A leucine on a helix of the target, a bacterial cytidine deaminase, meets the binder in two ways: its side chain offers a greasy surface, and its backbone offers a hydrogen bond. The binder is a 68-residue miniprotein.

Target sequence: MTSHPPSDQPSDQPSDQTPDAASLDIELIDVARSARERAYAPYSKFKMGAAVRTYDDEIIPGALIENVSLGLAMCAERVALFGTVTTGHRPVRLALVSPRTSGELTHPCGACLQVALELGGPTVEVIVVDPDGESATSTVGELLPCGPHRS

Starting binder: FDIKKFARELHQWALDEADRYKNRFFGPHHRHIADAILDYLLDNADKYSEEDFLFLVFDAARDFLYGQ

Predicted starting complex, target first:
Amino acid sequence: MTSHPPSDQPSDQPSDQTPDAASLDIELIDVARSARERAYAPYSKFKMGAAVRTYDDEIIPGALIENVSLGLAMCAERVALFGTVTTGHRPVRLALVSPRTSGELTHPCGACLQVALELGGPTVEVIVVDPDGESATSTVGELLPCGPHRS
Amino acid sequence: FDIKKFARELHQWALDEADRYKNRFFGPHHRHIADAILDYLLDNADKYSEEDFLFLVFDAARDFLYGQ
């Protein structure tokens, strides 16, 4: 467990938008974590939670909802994304909190990425987080580079 | 007719078909959830009519192939 000490703090740039962006991501991830605790996953025990921030700064949560009829199940991301249509404007950032899958951070499935692409375009940011707080950030366009898309 | 054997074979067929499509939209967590639903159905098959059991097995296979 060796961590290089990045104790360099260019703190003379506090008005840099970086601290504001980090605070916004903490809030978004916390909403996704809270949603994850409410996931209905009696079959897999694989609880997932999501949260979507919109252009007008609303946060819409979503939790995984399993069903024994699998075609009726709904991913956490899509629960949140569908909510943006009626309660806010277009999505700009999606957070997913999930256990790892086969040792790797869990990214949204292609269906969820396609919905995000449709509603917010390829610039929608995606943050995936495991239960220990390790995370990765990408965009819908990076994760789904050839998805059908209105221009 | 061994309905459980059929269900396992259909599930495996769906996995093989999904690999052929090379669906880059596919998330590996979908496989995990689909496997868990199949296990539940196999363990609880006697709680369903044959028609309902087959519907649920086919529904899972279709959803796995095409996403949600």

That leucine is L70. The binder's third helix rests A60 and D63 against it, while binder D59 hydrogen bonds to target S69 and the backbone of L70 and G71. The second helix runs along target Y43, S44, F46 and V68, and the loop before it lies beside target G110. All structures here, and all verdicts on whether binding rises, falls or holds, are computed rather than measured. Each candidate is made from the baseline, the best design so far, and compared with it.

## A36L

Is A36L a stronger binder, a weaker binder or no different? No different, by prediction. Alanine 36, on the binder's second helix, touches target Y43 and S44. Leucine keeps S44 and trades Y43 for F46, while other contacts shuffle. The gains may simply offset the losses, and the start remains the baseline.

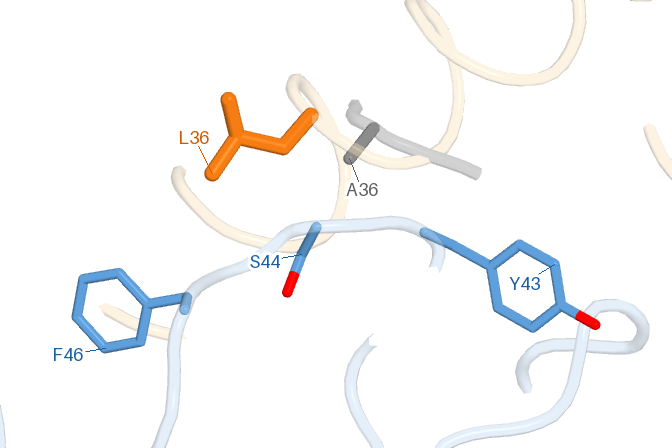
A36L beside target Y43, S44 and F46, with the old side chain gray, the new one orange and the target's residues blue. Each close-up shows one of several predicted models, with close polar atoms joined by dashes; the discussion ignores those that don't recur across predictions.

## R24F

What does R24F do to the interaction with the target? Nothing notable; the modelled interaction holds. The arginine, in the binder's loop, only grazes target C146 and G147. Phenylalanine lies against G110 and L144 and makes a backbone-to-backbone hydrogen bond with G110, but the added contact brings no clear benefit, so arginine stays.

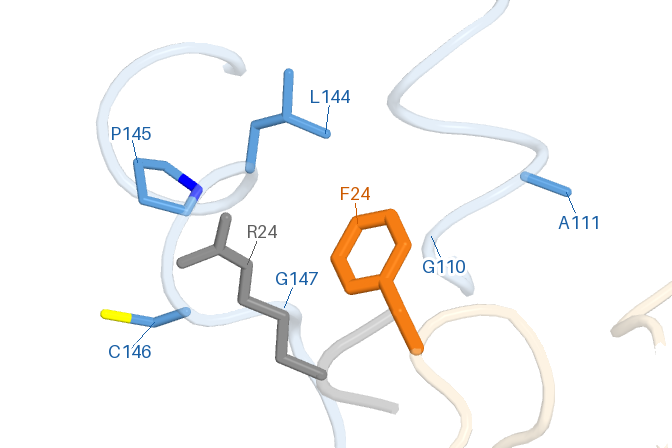
R24F with target G110, A111 and L144 through G147.

## R24P

Does R24P raise, lower or preserve binding? It is predicted to preserve it. Proline replaces arginine's glancing contacts with a backbone bond to target G110 and a touch on P148. Binder F25 reaches target Q114, while the second helix loses some contact with target Y43 and V68. The change is not kept.

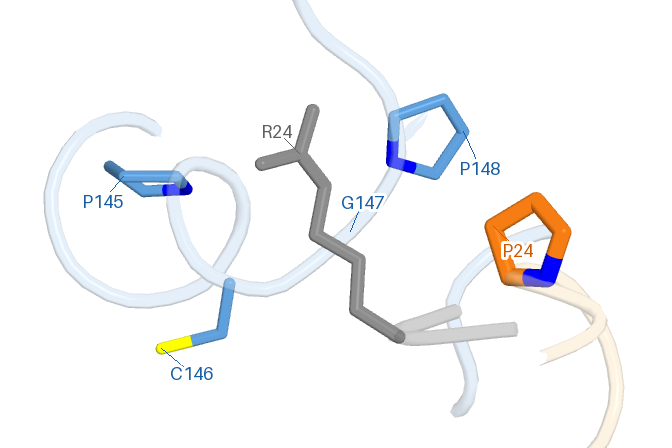
R24P beside target P145, C146, G147 and P148.

## A36S

Following A36S, how does the candidate compare with the baseline? It is expected to bind comparably. Serine sits against target Y43 and S44 just as alanine does, and its hydroxyl finds no hydrogen bond on the target. Either small side chain seems to fit, and alanine remains.

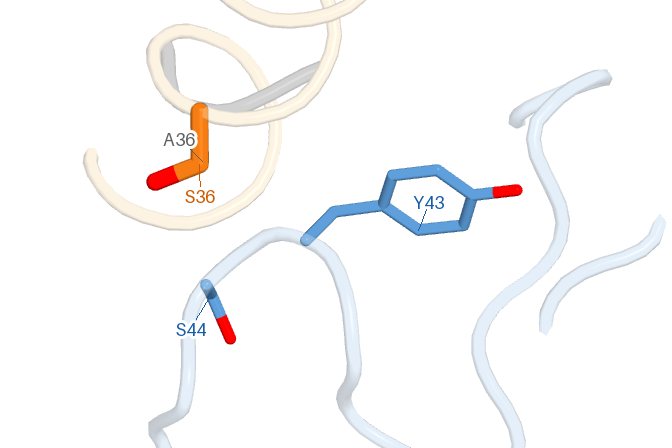
A36S next to target Y43 and S44.

## R24I

Where does R24I belong: stronger, weaker or unchanged? Predicted binding is unchanged. Isoleucine gives up the faint contact with target C146 and G147 and forms the backbone bond to G110. Such different side chains fare alike here that the target appears indifferent to the choice. The baseline stands.

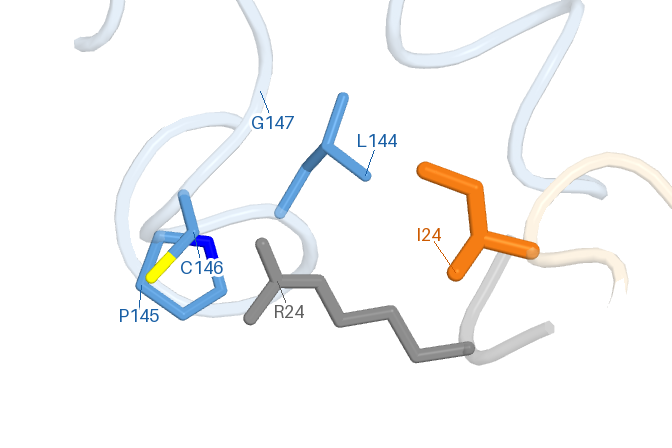
R24I near target L144, P145, C146 and G147.

## D63T

How does D63T affect the interaction? It tightens the predicted interaction and becomes the baseline. Both residues lean on target L70 from the third helix, but threonine is uncharged and carries a methyl group, which probably suits a leucine neighbor better than a carboxylate does. Elsewhere, binder H30 meets target C75, and binder Q68 gains a hydrogen bond to the backbone of target G71.

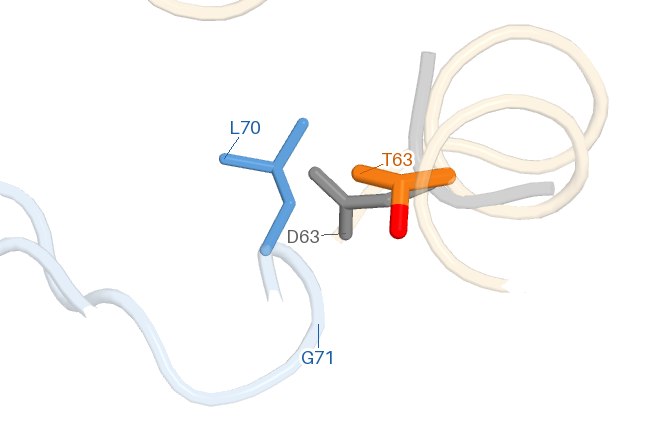
D63T beside target L70 and G71.

## R24P with T63 in place

On this baseline, does R24P raise, lower or preserve binding? It preserves computed binding. Arginine here hydrogen bonds to the backbone of target C146, and proline exchanges that for the backbone bond to G110. Binder Q68 also bonds to target R78. The exchange looks even, and proline is set aside.

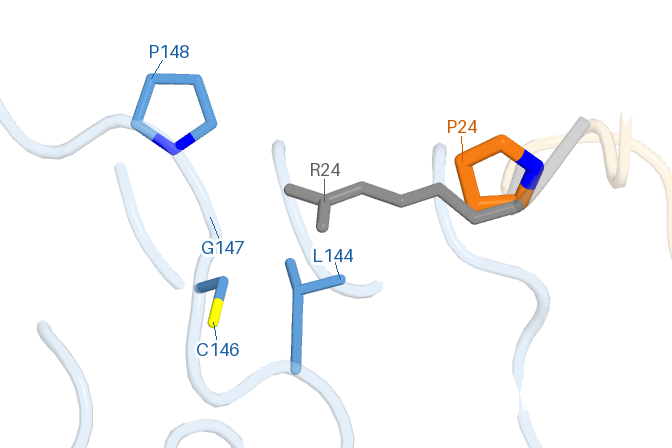
R24P with target L144, C146, G147 and P148.

## H32I

After H32I, how does the binder measure up to the baseline? It is predicted to bind better, and the change is carried forward. Position 32, on the second helix, contacts target F46 before and after. A wholly nonpolar side chain may make a better partner for that ring than polar histidine, even though binder H30 loses target C75 and binder I33 loses target S44.

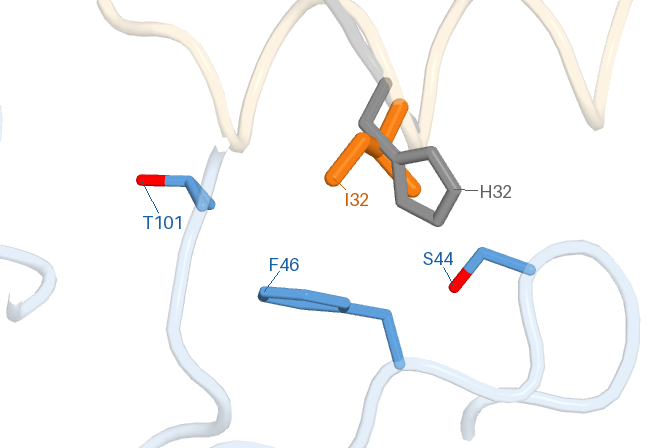
H32I among target S44, F46 and T101.

## A36R

Does A36R make a stronger binder, a weaker one or no difference? A weaker one in the model, so alanine stays. Arginine hydrogen bonds to the backbone of target S44 but gives up Y43. Nearby, binder I33 shifts from target L64 and E66 to S44. Since leucine is tolerated here, the cost may come from arginine's charge or extra length.

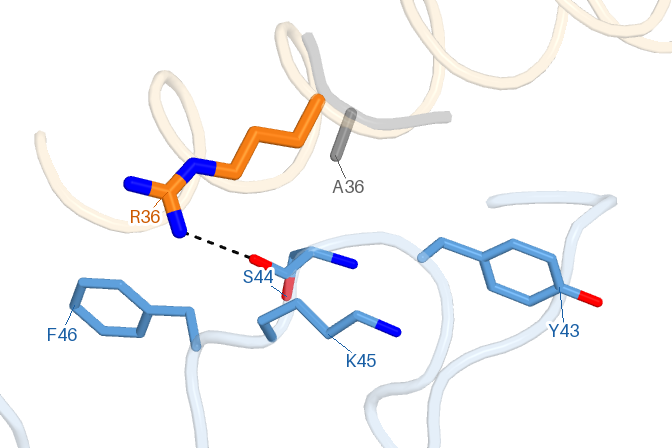
A36R alongside target Y43, S44, K45 and F46.

## Q68N

What does Q68N do to the interaction? It tightens it, by prediction, and joins the baseline. Glutamine, the binder's last residue, touches target G71 and bonds to its backbone. Asparagine keeps this and adds hydrogen bonds to the backbone of target A73 and, through both side chain and backbone, to target R78. The same amide on a shorter stalk seems to line up better with these partners.

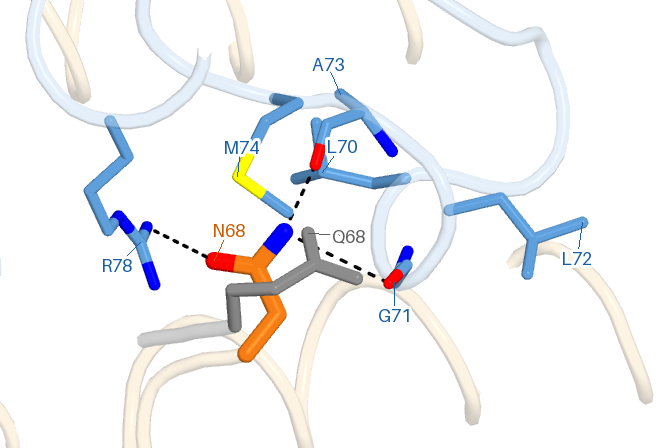
Q68N with target L70 through M74 and R78.

## F25S

Is binding raised, lowered or preserved by F25S? Preserved, in the computation. Phenylalanine in the binder's loop rests on target A111, whereas serine only brushes C109 and A111. Binder H30 regains target C75. The ring appears to contribute little, but removing it offers no advantage, so it stays.

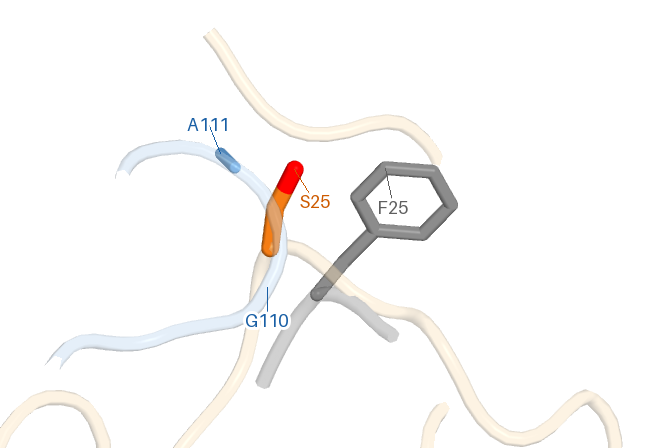
F25S near target G110 and A111.

## T63Q

Following T63Q, how does binding compare with the baseline? It is predicted to be worse. Both side chains contact target L70 and G71, but threonine also hydrogen bonds to the G71 backbone in this baseline. Glutamine loses that bond, and binder N68 no longer nestles against G71. A short polar side chain probably fits this spot better, and threonine is retained.

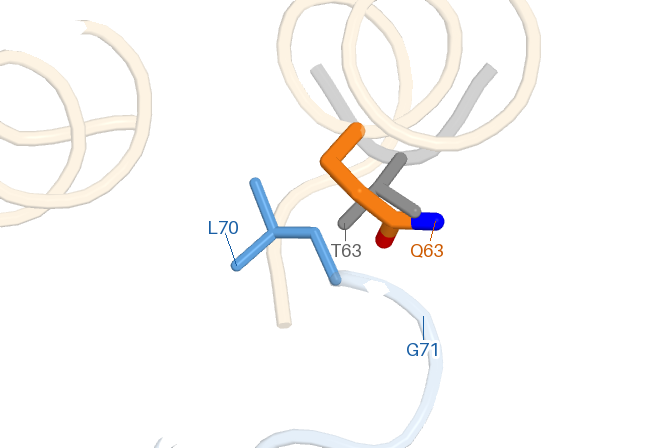
T63Q beside target L70 and G71.

## I33E

Is the I33E candidate stronger, weaker or much the same? Much the same in predicted binding. Isoleucine on the second helix touches target L64 and E66. Glutamate touches E66 and L70, bringing its negative charge close to that of E66. The contacts do not explain why this is tolerated. Isoleucine stays.

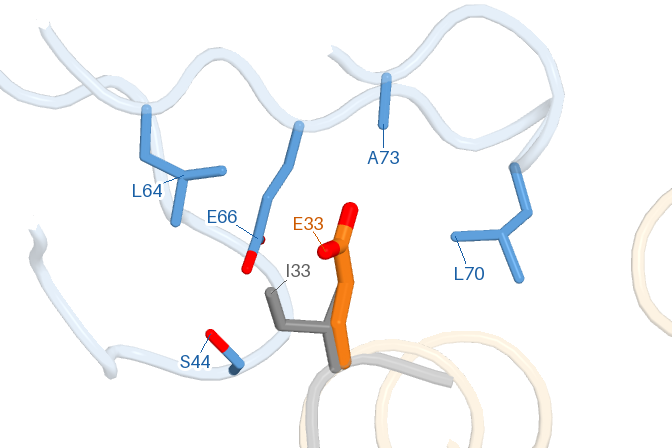
I33E among target S44, L64, E66, L70 and A73.

## D59F

What happens to the interaction with D59F? The modelled interaction loosens greatly, and the change is dropped. Aspartate on the third helix hydrogen bonds to target S69 and the backbone of L70 and G71. A phenyl ring cannot make those bonds and merely lies against G71, and binder N68 loses its own bond to G71. New contacts from binder R24 to target L144 and binder I37 to target L70 do not compensate, which suggests that the aspartate is a polar anchor.

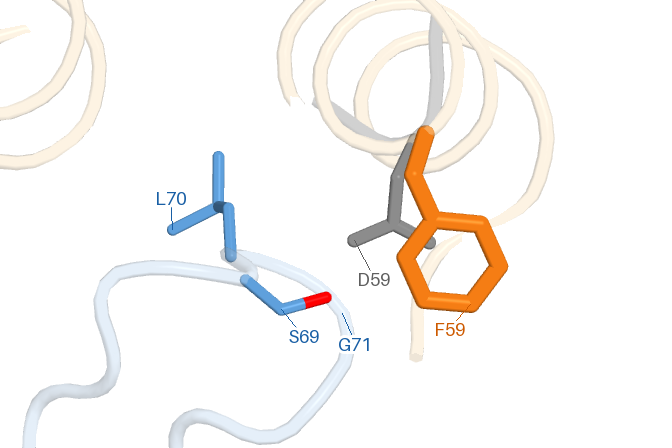
D59F against target S69, L70 and G71.

## I37Y

Does I37Y raise, lower or preserve binding? It lowers predicted binding, so isoleucine remains. Tyrosine keeps this second-helix position's contacts with target Y43 and V68, adds L70 and bonds to the V68 backbone. However, binder I33 leaves target L64 and E66 for S44, and binder H29 and I32 replace P28 against target T101. The larger ring may nudge the helix out of its preferred seat.

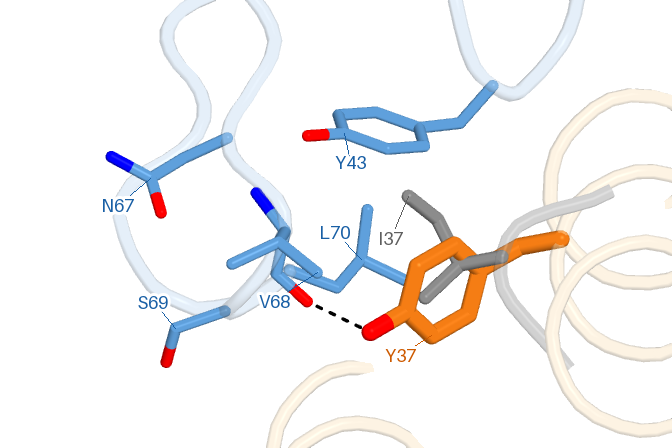
I37Y with target Y43 and N67 through L70.

## H29Y

With H29Y, how does the candidate compare with the baseline? It is computed to bind comparably. Histidine, early in the second helix, sits among target F46, M48, T106 and C109. Tyrosine keeps them all, reaches C75 and hydrogen bonds to E77 and the C109 backbone. Stripping water from these polar groups may cancel the gain. Histidine is kept.

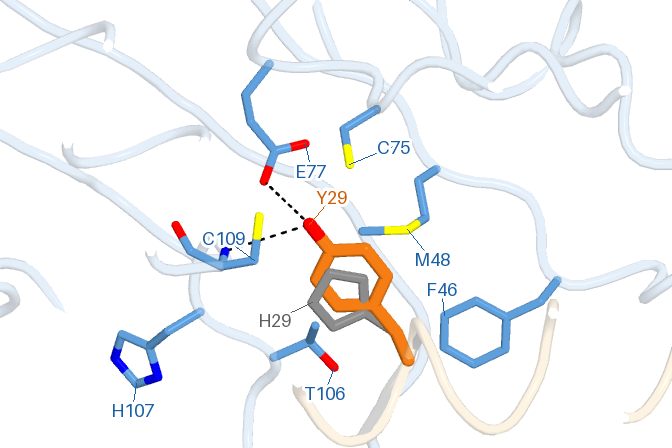
H29Y amid target F46, M48, C75, E77, T106 and C109.

## F64I

Does F64I give a stronger binder, a weaker one or no change? A stronger one by prediction, and it becomes the baseline. Phenylalanine on the third helix touches target L70, while isoleucine has no lasting contact with the target. Binder H30 picks up target C75. These contacts do not readily explain the result, though a smaller side chain might let its neighbors settle better.

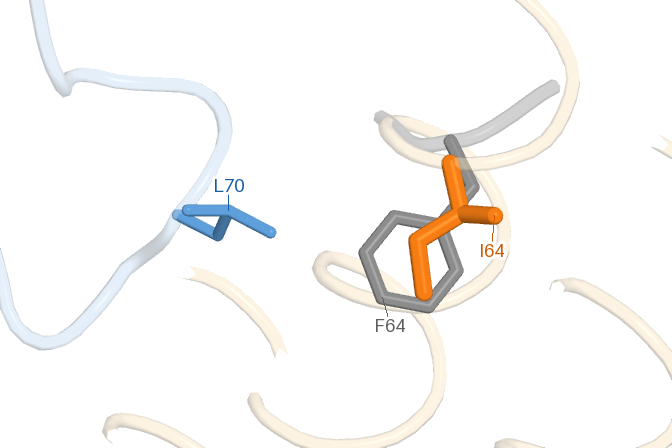
F64I near target L70.

## L56Y

What does L56Y do to the interaction? Nothing notable; it is expected to hold. Leucine and tyrosine both cover target V68 and S69 from the third helix, and with tyrosine, binder L41 also touches target V68. Leucine seems to supply enough surface already, and the baseline stands.

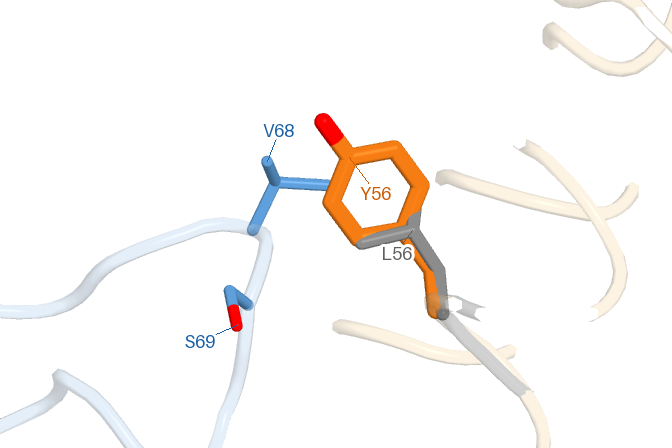
L56Y beside target V68 and S69.

## What the target asks of a binder

The best design carries H32I+D63T+F64I+Q68N. It is predicted to bind far better than the start, and its interface is modelled with confidence.

Final binder: FDIKKFARELHQWALDEADRYKNRFFGPHHRIIADAILDYLLDNADKYSEEDFLFLVFDAARTILYGN

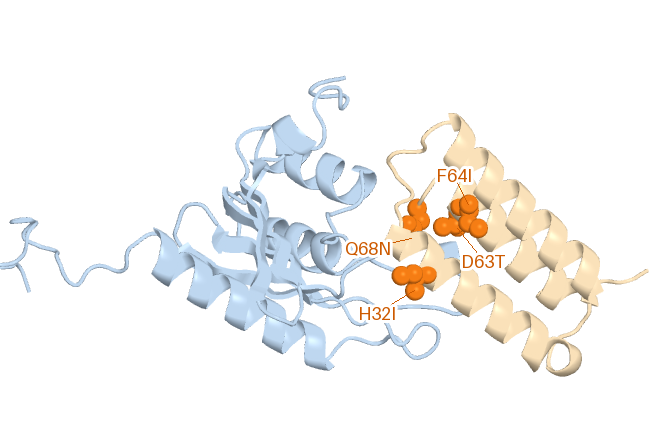
The whole final complex, with the target pale blue, the binder pale orange and the side chains that differ from the start as orange spheres.

The predictions favor short polar side chains around the target stretch from S69 to A73. Binder D59 bonds to target S69 and the backbone of L70 and G71, and replacing it with phenylalanine brings the largest predicted loss. Binder T63 combines contact on target L70 with a bond to G71, and binder N68 links target G71, A73 and R78. The longer glutamine does worse at both 63 and 68.

Along the second helix, they favor nonpolar side chains of modest size: binder I32 on target F46, I37 on target Y43 and V68, and A36 on target Y43 and S44, where serine and leucine also serve. Binder H29, Y40, L56 and A60 supply further packing, and isoleucine is preferred to phenylalanine at 64. Binder positions 24, 25, 29, 33 and 56 accept the alternatives tried without clear gain.

The predictions argue against giving up the hydrogen bonds at 59, and against aspartate at 63, arginine at 36 or tyrosine at 37. Extra contacts alone are a poor guide on this target, so a larger side chain should also be judged by what its neighbors lose.